# An antibody Fv at the aspartate loop of a glutaredoxin domain-containing protein

An aspartate sits in a short loop between two strands of the target, a glutaredoxin domain-containing protein. Aliphatic side chains flank its negative charge, and a nearby helix presents a methionine and another aspartate. This surface was the site for a designed antibody Fv.

Target sequence: MTEITSITDWKKNIMDSNFLLLITKESCEDCREVERYLENHDYRIDEYDIKKINLDNLESKKLIESMEWIKIEVDYVPFWSLIIDSIRVKSIKGNIELVKEIL

Starting Fv: VH: QVQLVQSGAEVKKPGSSVKVSCKASGGTSNKYIMHWVRQAPGQGLEWMGGIIPKYGKADYNQRFKGRVTITADESTSTAYMELSSLRSEDTAVYYCARRPLGGRNSRVLRYWGQGTLVTVSS VL: DIVMTQTPLSLSVTPGQPASISCRSSQSLVHSSYPTALHWYLQKPGQSPQLLIYFVSNRASGVPDRFSGSGSGTDFTLKISRVEAEDVGVYYCMQQLQFLATFGQGTKLEIK

Folding the sequences together gives this model.
Amino acid sequence: MTEITSITDWKKNIMDSNFLLLITKESCEDCREVERYLENHDYRIDEYDIKKINLDNLESKKLIESMEWIKIEVDYVPFWSLIIDSIRVKSIKGNIELVKEIL
Amino acid sequence: QVQLVQSGAEVKKPGSSVKVSCKASGGTSNKYIMHWVRQAPGQGLEWMGGIIPKYGKADYNQRFKGRVTITADESTSTAYMELSSLRSEDTAVYYCARRPLGGRNSRVLRYWGQGTLVTVSS
Amino acid sequence: DIVMTQTPLSLSVTPGQPASISCRSSQSLVHSSYPTALHWYLQKPGQSPQLLIYFVSNRASGVPDRFSGSGSGTDFTLKISRVEAEDVGVYYCMQQLQFLATFGQGTKLEIK
Repeated sequence: MTEITSITDWKKNIMDSNFLLLITKESCEDCREVERYLENHDYRIDEYDIKKINLDNLESKKLIESMEWIKIEVDYVPFWSLIIDSIRVKSIKGNIELVKEIL
Repeated sequence: QVQLVQSGAEVKKPGSSVKVSCKASGGTSNKYIMHWVRQAPGQGLEWMGGIIPKYGKADYNQRFKGRVTITADESTSTAYMELSSLRSEDTAVYYCARRPLGGRNSRVLRYWGQGTLVTVSS
Repeated sequence: DIVMTQTPLSLSVTPGQPASISCRSSQSLVHSSYPTALHWYLQKPGQSPQLLIYFVSNRASGVPDRFSGSGSGTDFTLKISRVEAEDVGVYYCMQQLQFLATFGQGTKLEIK
């Protein structure tokens, strides 16, 4: 699964593809269960690849700080956003089954 | 073949609002992006913003922040652009333009409306 | 924002002579997977913009082969091999690398 850790990588990924963004933390057991599921499904749901931001990855600190919406909206992990044409179009909190509601 | 038809010309007073409509015919898909572009008299084309109707998500040129609202009604295949707090410099022809949502070759505005003249004068 | 700069802003051409319009972007328009989203539009007097050239070099339906586009990265060119009276209008380059589209200032083409 691709992890996005820099502003440069973020800008490149949103330009290059439509994808599902997964936001996680290290201490999140539900996030680990999601990642195990995704490993068995080629890190895809429907036509979308999954790309991750780990809120506890120190390499990602500047990226996370640049994303003001994370502080406002992400009060629960796993957190999902659908990225279409460089725009974050919909979001949902929770398990894999709920993700289909934003597709 | 998609055809975009816009609402008619409007004359407005400074400080008021205008809402321009853009109706698509010939297409039934909600997998598109509608953009809005304006052109002041004798001037070039200026992008205002756009909407992805499937998700109800709009984004805007920062120059218009707070004054432009773009919406869509999928049931009528119609997009709307509302510009508030009108000034004389908002006098322009307003165009809608459409492209497919997603796909390798989607990033081009292929279909344009006929334009709507909005005149702002006292 | 990606700034698009056209040169010249105006040109006057004798019928049958060639014309060339340059468009420069403030950053590379190269995409790793997709075609370069650099397009040319013609706005004839009193009309809406119409697509002329898309993805740098592809002619839109109905566009004569005297129109050609070329370029890469930040430098792009529209050429008309033989200008005709029907070619008068304003030519715009436009990028759609991102959701935010930006246009060049326009190049007004007139017949001498």

Binder residues carry H: for the heavy chain or L: for the light chain, and target residues have no prefix. Numbering runs sequentially along each chain. All structures and effects described here were predicted computationally, and real binding may differ.

In the starting model, H:R99 and H:R107 formed salt bridges with the loop aspartate, D85. CDR-H2 covered the strand residues L82, I84, I87, V89 and K90, while the light chain met M15 and D16 on the helix and reached D85 and I87 through L:F99. Each mutant was built on the running best and compared with it.

## 1. H:I33V/L:S33K

The paired swap H:I33V/L:S33K was predicted to bind better than the starting design. In CDR-H1, isoleucine had rested against D85, which the smaller valine only grazed. In CDR-L1, lysine came just within reach of D16, where serine had made no lasting contact. H:L101 gained packing on D85, while H:R107 lost its salt bridge. More room near D85 or positive charge near D16 may have helped, but neither swap was tested alone. Both were carried forward.

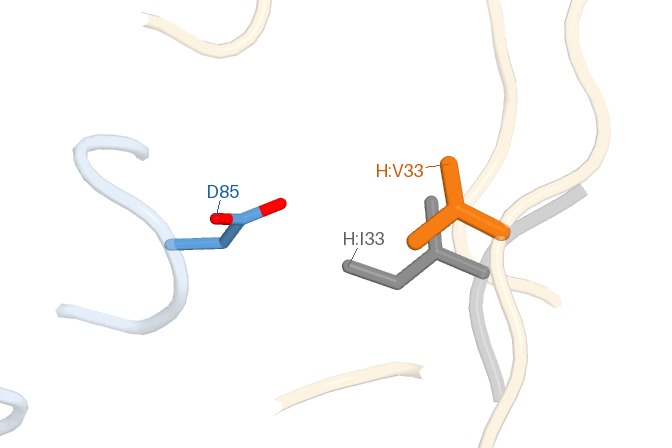
H:I33V beside target D85, with the old side chain gray, the new one orange and target residues blue. The close-ups each come from a single predicted structure, whose polar contacts are dashed; a bond that most other predictions lack is treated as absent in the text.

## 2. H:Y55L

H:Y55L was computed to be highly unfavorable and was discarded. The CDR-H2 tyrosine had lain across L82, I84 and V89, and with leucine the Fv could no longer be placed reliably on the target. Hydrophobicity alone was apparently insufficient, perhaps because a short, branched side chain cannot span this patch.

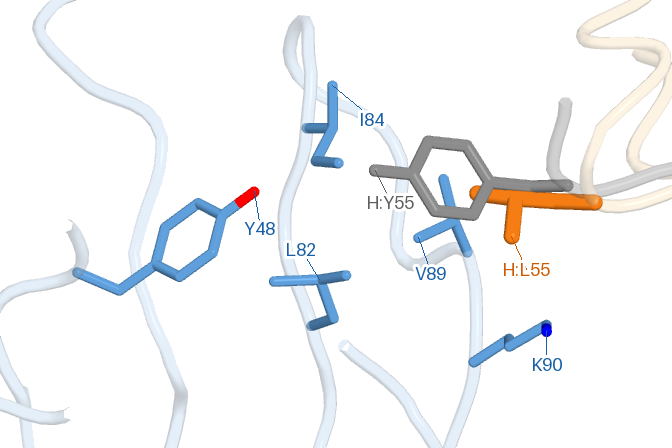
H:Y55L with target Y48, L82, I84, V89 and K90.

## 3. H:Y55Q/L:S32Y

H:Y55Q/L:S32Y underperformed severely in silico, leaving the running best unchanged. A polar amide replaced the ring on the aliphatic patch, and a bulky ring replaced the CDR-L1 serine that had hydrogen-bonded to D16. No trustworthy complex emerged, and either swap could have been responsible.

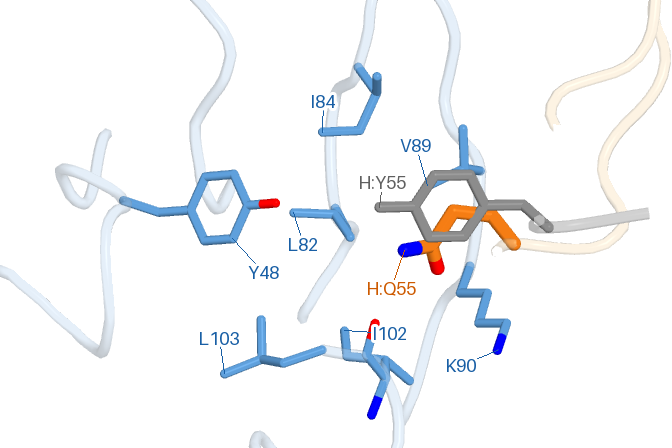
H:Y55Q among target residues including L82, I84, V89 and K90.

## 4. H:I52M

H:I52M was predicted to be tolerated, with no clear gain, and was not kept. The CDR-H2 isoleucine had skimmed I84, D85, I87 and V89, whereas methionine settled against I84, I87 and V89. Elsewhere, H:D59 gained packing on I87 and L:F99 on D85, and H:R107 recovered its salt bridge. However, H:L101 drew back from D85, and both H:R107 and L:H31 lost interactions with M15. The gains and losses seem to have cancelled.

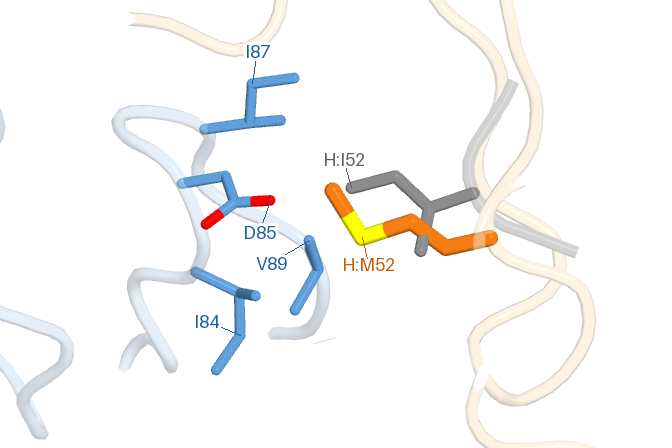
H:I52M with target I84, D85, I87 and V89.

## 5. L:Y34R

L:Y34R was expected to enhance affinity and joined the running best. Direct contacts explained little: the CDR-L1 tyrosine had brushed M15, and arginine only brushed M15 and D16. The larger change came at H:R107, which exchanged its hydrogen bond to the M15 backbone for a salt bridge with D85 and hydrogen bonds to S86 and the D85 backbone. That rearrangement, or the added positive charge near D16, may account for the gain.

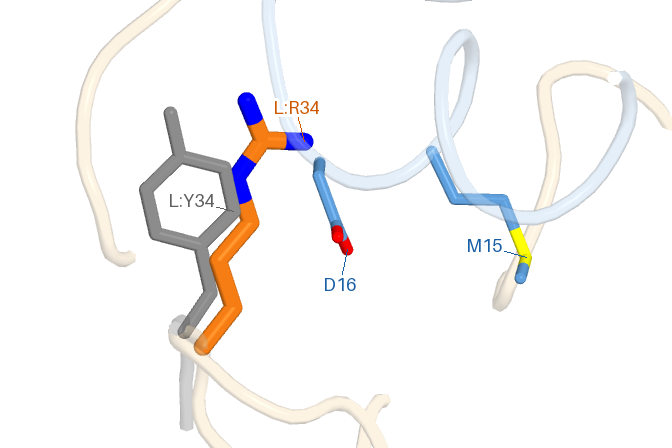
L:Y34R beside target M15 and D16.

## 6. H:R99L/L:F99L

Together, H:R99L/L:F99L were predicted to be very damaging, and neither was retained. The first swap removed a CDR-H3 salt bridge to D85, and the second removed the CDR-L3 ring that lay against I87. The complex became too uncertain to interpret. Depriving an enclosed carboxylate of a charged partner is generally costly, but the effects of the swaps could not be separated.

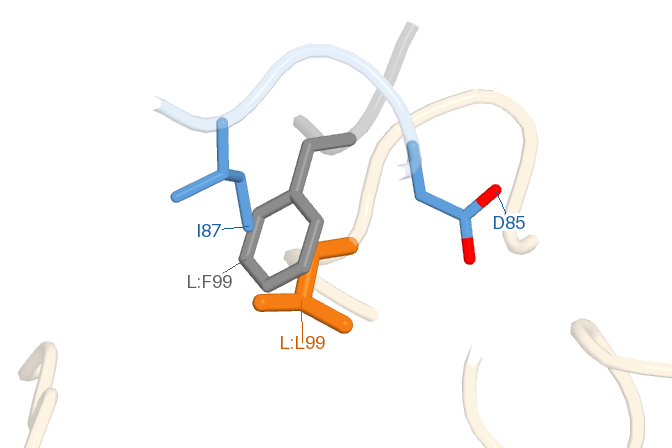
L:F99L with target D85 and I87.

## 7. H:R99H

The single swap H:R99H was predicted to bind far worse and was rejected. Arginine had paired with D85, whereas histidine gave no dependable binding geometry. Histidine is shorter and mostly uncharged at neutral pH, so this position probably needs the reach of arginine, its charge, or both.

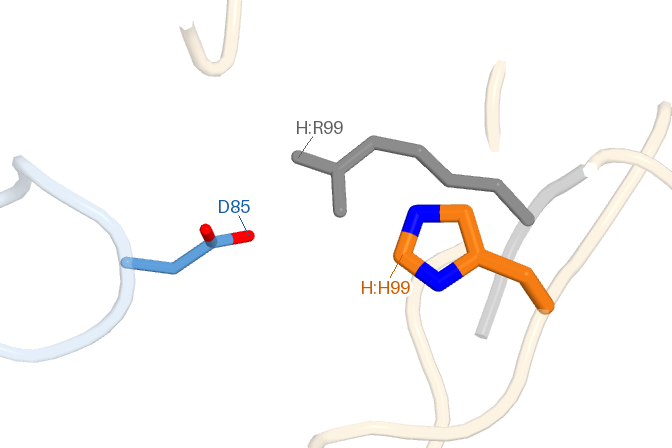
H:R99H beside target D85.

## 8. H:R107L/L:F99R

H:R107L/L:F99R was expected to reduce affinity sharply and was set aside. Leucine could not reproduce the salt bridge and hydrogen bonds that H:R107 had made with D85 and S86, and the light-chain swap put a charge where phenylalanine had met the nonpolar I87. Either mismatch might explain why the Fv found no convincing placement.

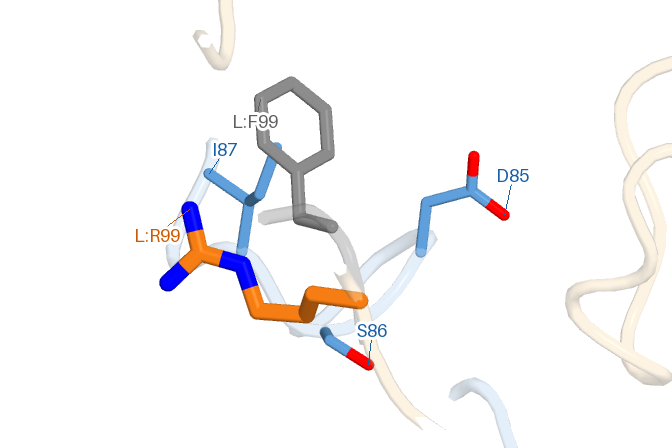
L:F99R with target D85, S86 and I87.

## 9. L:F99V

L:F99V underperformed the running best in silico and was dropped. Valine still lay against I87, as phenylalanine had. The heavy chain even added contacts, from H:K57 to I87 and from H:R107 and the H:G102 backbone to D85. The contacts therefore did not explain the decline, although the ring may fit this space better than a small branched group.

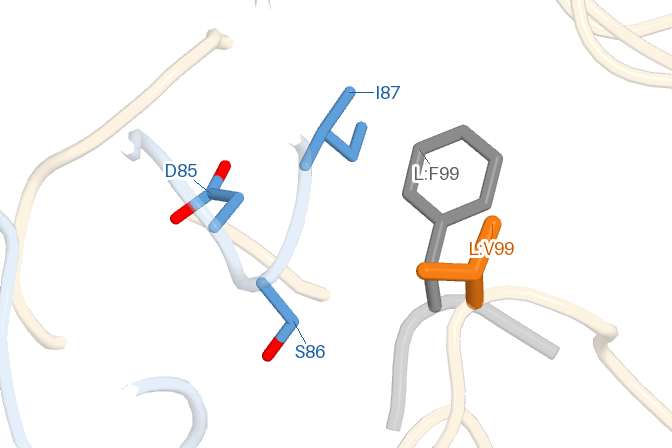
L:F99V beside target D85, S86 and I87.

## 10. L:H31L

L:H31L was computed to be favorable and became part of the running best. Leucine gave up the histidine's hydrogen bond to the M15 backbone but preserved its packing against M15 and D16. The backbones of its CDR-L1 neighbors, L:S32 and L:K33, now hydrogen-bonded to D16. H:R107 returned to the M15 backbone, releasing S86 and the D85 backbone. A nonpolar side chain here may have let the loop sit more comfortably against the helix.

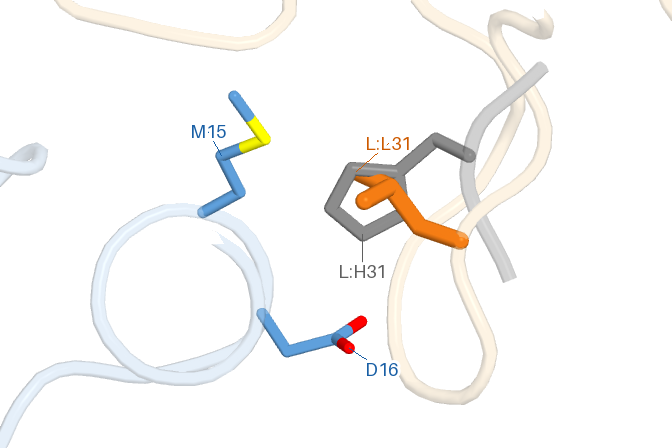
L:H31L with target M15 and D16.

## 11. H:Y55T

With H:Y55T, the Fv was predicted to bind much worse, so tyrosine stayed. Its ring had covered L82, I84, V89 and K90, while threonine scarcely reached V89 and K90. H:D59 also lost its packing on I87, and a new hydrogen bond from L:R34 to N18 evidently did not compensate. As with leucine, the side chain appeared too short for the patch.

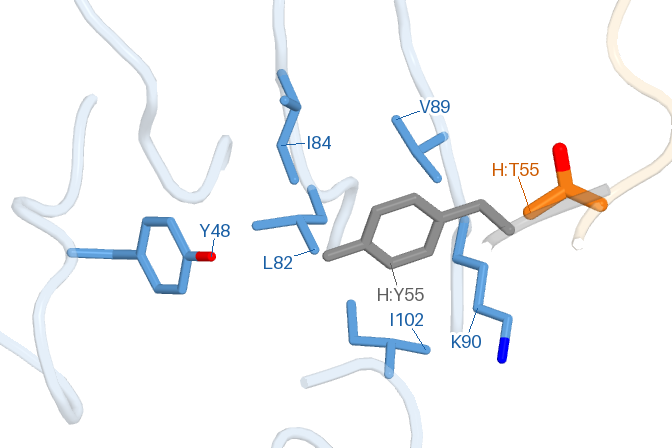
H:Y55T among target residues including L82, I84, V89 and K90.

## 12. L:F99Y

L:F99Y was computed to be unfavorable and was not adopted. In the running best, phenylalanine touched both D85 and I87, and its backbone hydrogen-bonded to S86. Tyrosine retained only the I87 contact. Packing was also lost between H:K57 and V89, H:D59 and I87, and L:L31 and D16, although H:K57 moved onto I87 and the H:G102 backbone bonded to N18 and D85. The added hydroxyl may have been hard to accommodate without shifting the interface.

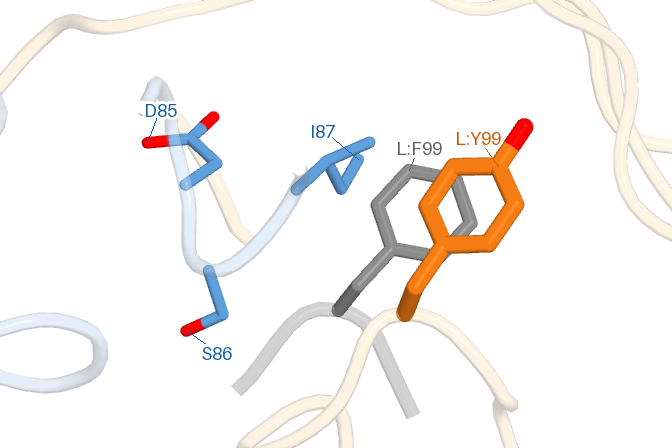
L:F99Y with target D85, S86 and I87.

## 13. H:Y55M

H:Y55M was expected to reduce affinity, and the running best stood. Methionine held on to L82 and V89 but no longer packed against I84 or K90. The setback was smaller than those seen with leucine and threonine, suggesting that a long, flexible nonpolar chain can supply part of the ring's coverage.

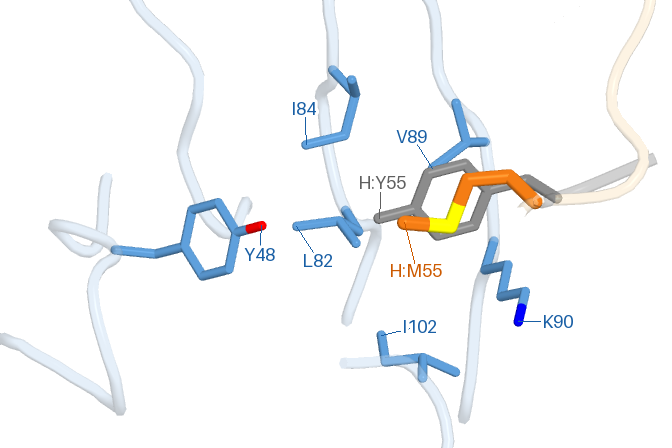
H:Y55M among target residues including L82, I84, V89 and K90.

## 14. L:Q98G

L:Q98G outperformed the running best in silico and was carried forward. The CDR-L3 glutamine had leaned on M15 and S86, which glycine hardly touched, and the L:S32 side chain lost its hydrogen bond to D16. These losses offered no explanation for the improvement. Glycine may have eased crowding or allowed a more relaxed loop conformation next to L:F99.

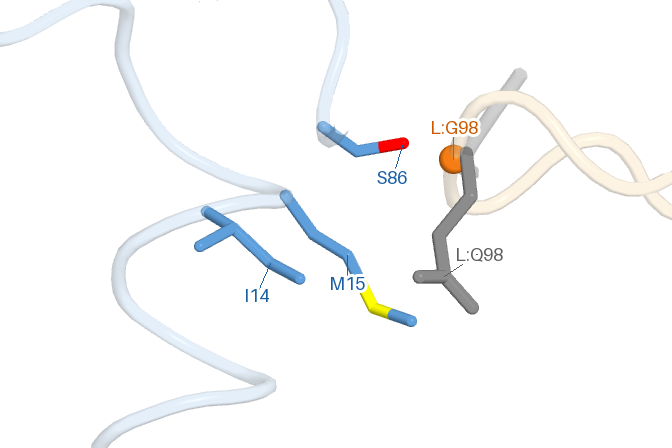
L:Q98G with target I14, M15 and S86.

## 15. H:V33Q/H:L101I

H:V33Q/H:L101I was predicted to be damaging and was not kept. Glutamine turned valine's glancing contact with D85 into a hydrogen bond, but in CDR-H3, isoleucine only skirted I84 and D85, where leucine had fitted closely. H:Y55 lost its packing on I84, H:I52 shifted from I87 to I84, and L:R34 released the M15 backbone. Hydrogen bonds appeared from L:S32 to D16 and between the L:F99 and D85 backbones. Lost packing may have outweighed the polar gains, though neither swap can be singled out.

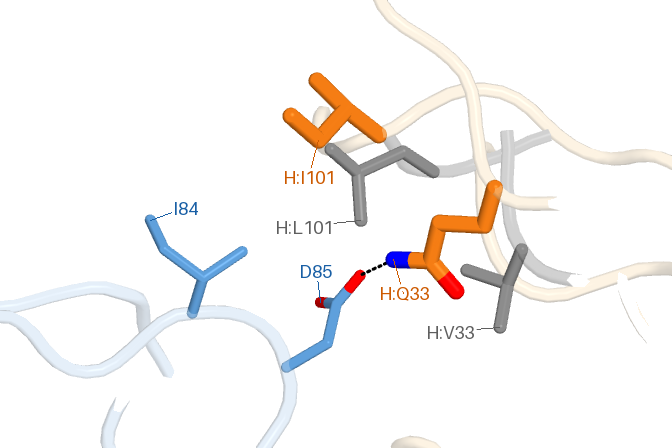
H:L101I and H:V33Q with target I84 and D85.

## The final design

The best design overall was mutant 14, which carried H:I33V and L:H31L/L:S33K/L:Y34R/L:Q98G. It was predicted to bind far better than the starting Fv, and its interface was modelled with confidence.

Final Fv: VH: QVQLVQSGAEVKKPGSSVKVSCKASGGTSNKYVMHWVRQAPGQGLEWMGGIIPKYGKADYNQRFKGRVTITADESTSTAYMELSSLRSEDTAVYYCARRPLGGRNSRVLRYWGQGTLVTVSS VL: DIVMTQTPLSLSVTPGQPASISCRSSQSLVLSKRPTALHWYLQKPGQSPQLLIYFVSNRASGVPDRFSGSGSGTDFTLKISRVEAEDVGVYYCMQQLGFLATFGQGTKLEIK

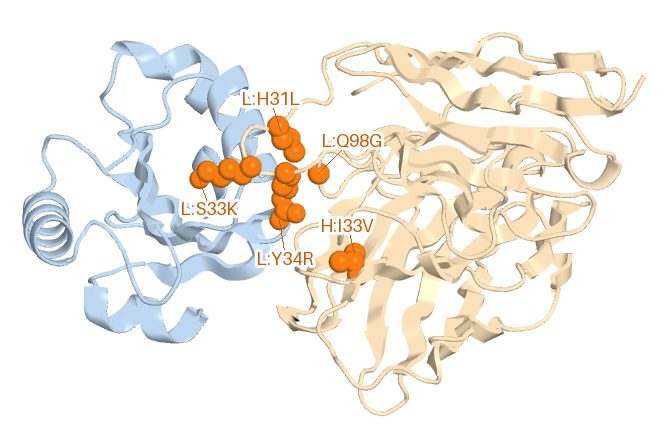
The whole final complex, with the target pale blue, the binder pale orange and side chains that differ from the start as orange spheres.

## What this target wants from a binder

At D85, the predictions favor long, positively charged partners. H:R99 and H:R107 both formed salt bridges there in the final model, with firmer evidence for H:R99, since H:R107 was never changed alone. Around that charge they favor nonpolar cover: a broad aromatic ring at H:55 across L82, I84, V89 and K90, phenylalanine at L:99 against I87, and probably leucine at H:101 against I84 and D85. H:52 accepted either isoleucine or methionine.

At the helix, the predictions favor leucine at L:31 against M15 and D16, with the neighboring backbone free to hydrogen-bond to D16, along with arginine at L:34 and glycine at L:98. Valine at H:33 and lysine at L:33 are supported only as a pair.

They disfavor smaller, nonaromatic side chains at H:55, loss of the arginine at H:99, and either valine or an added ring hydroxyl at L:99. They also caution against choosing a swap merely because it adds contacts, since several mutants gained hydrogen bonds and were still predicted to bind worse.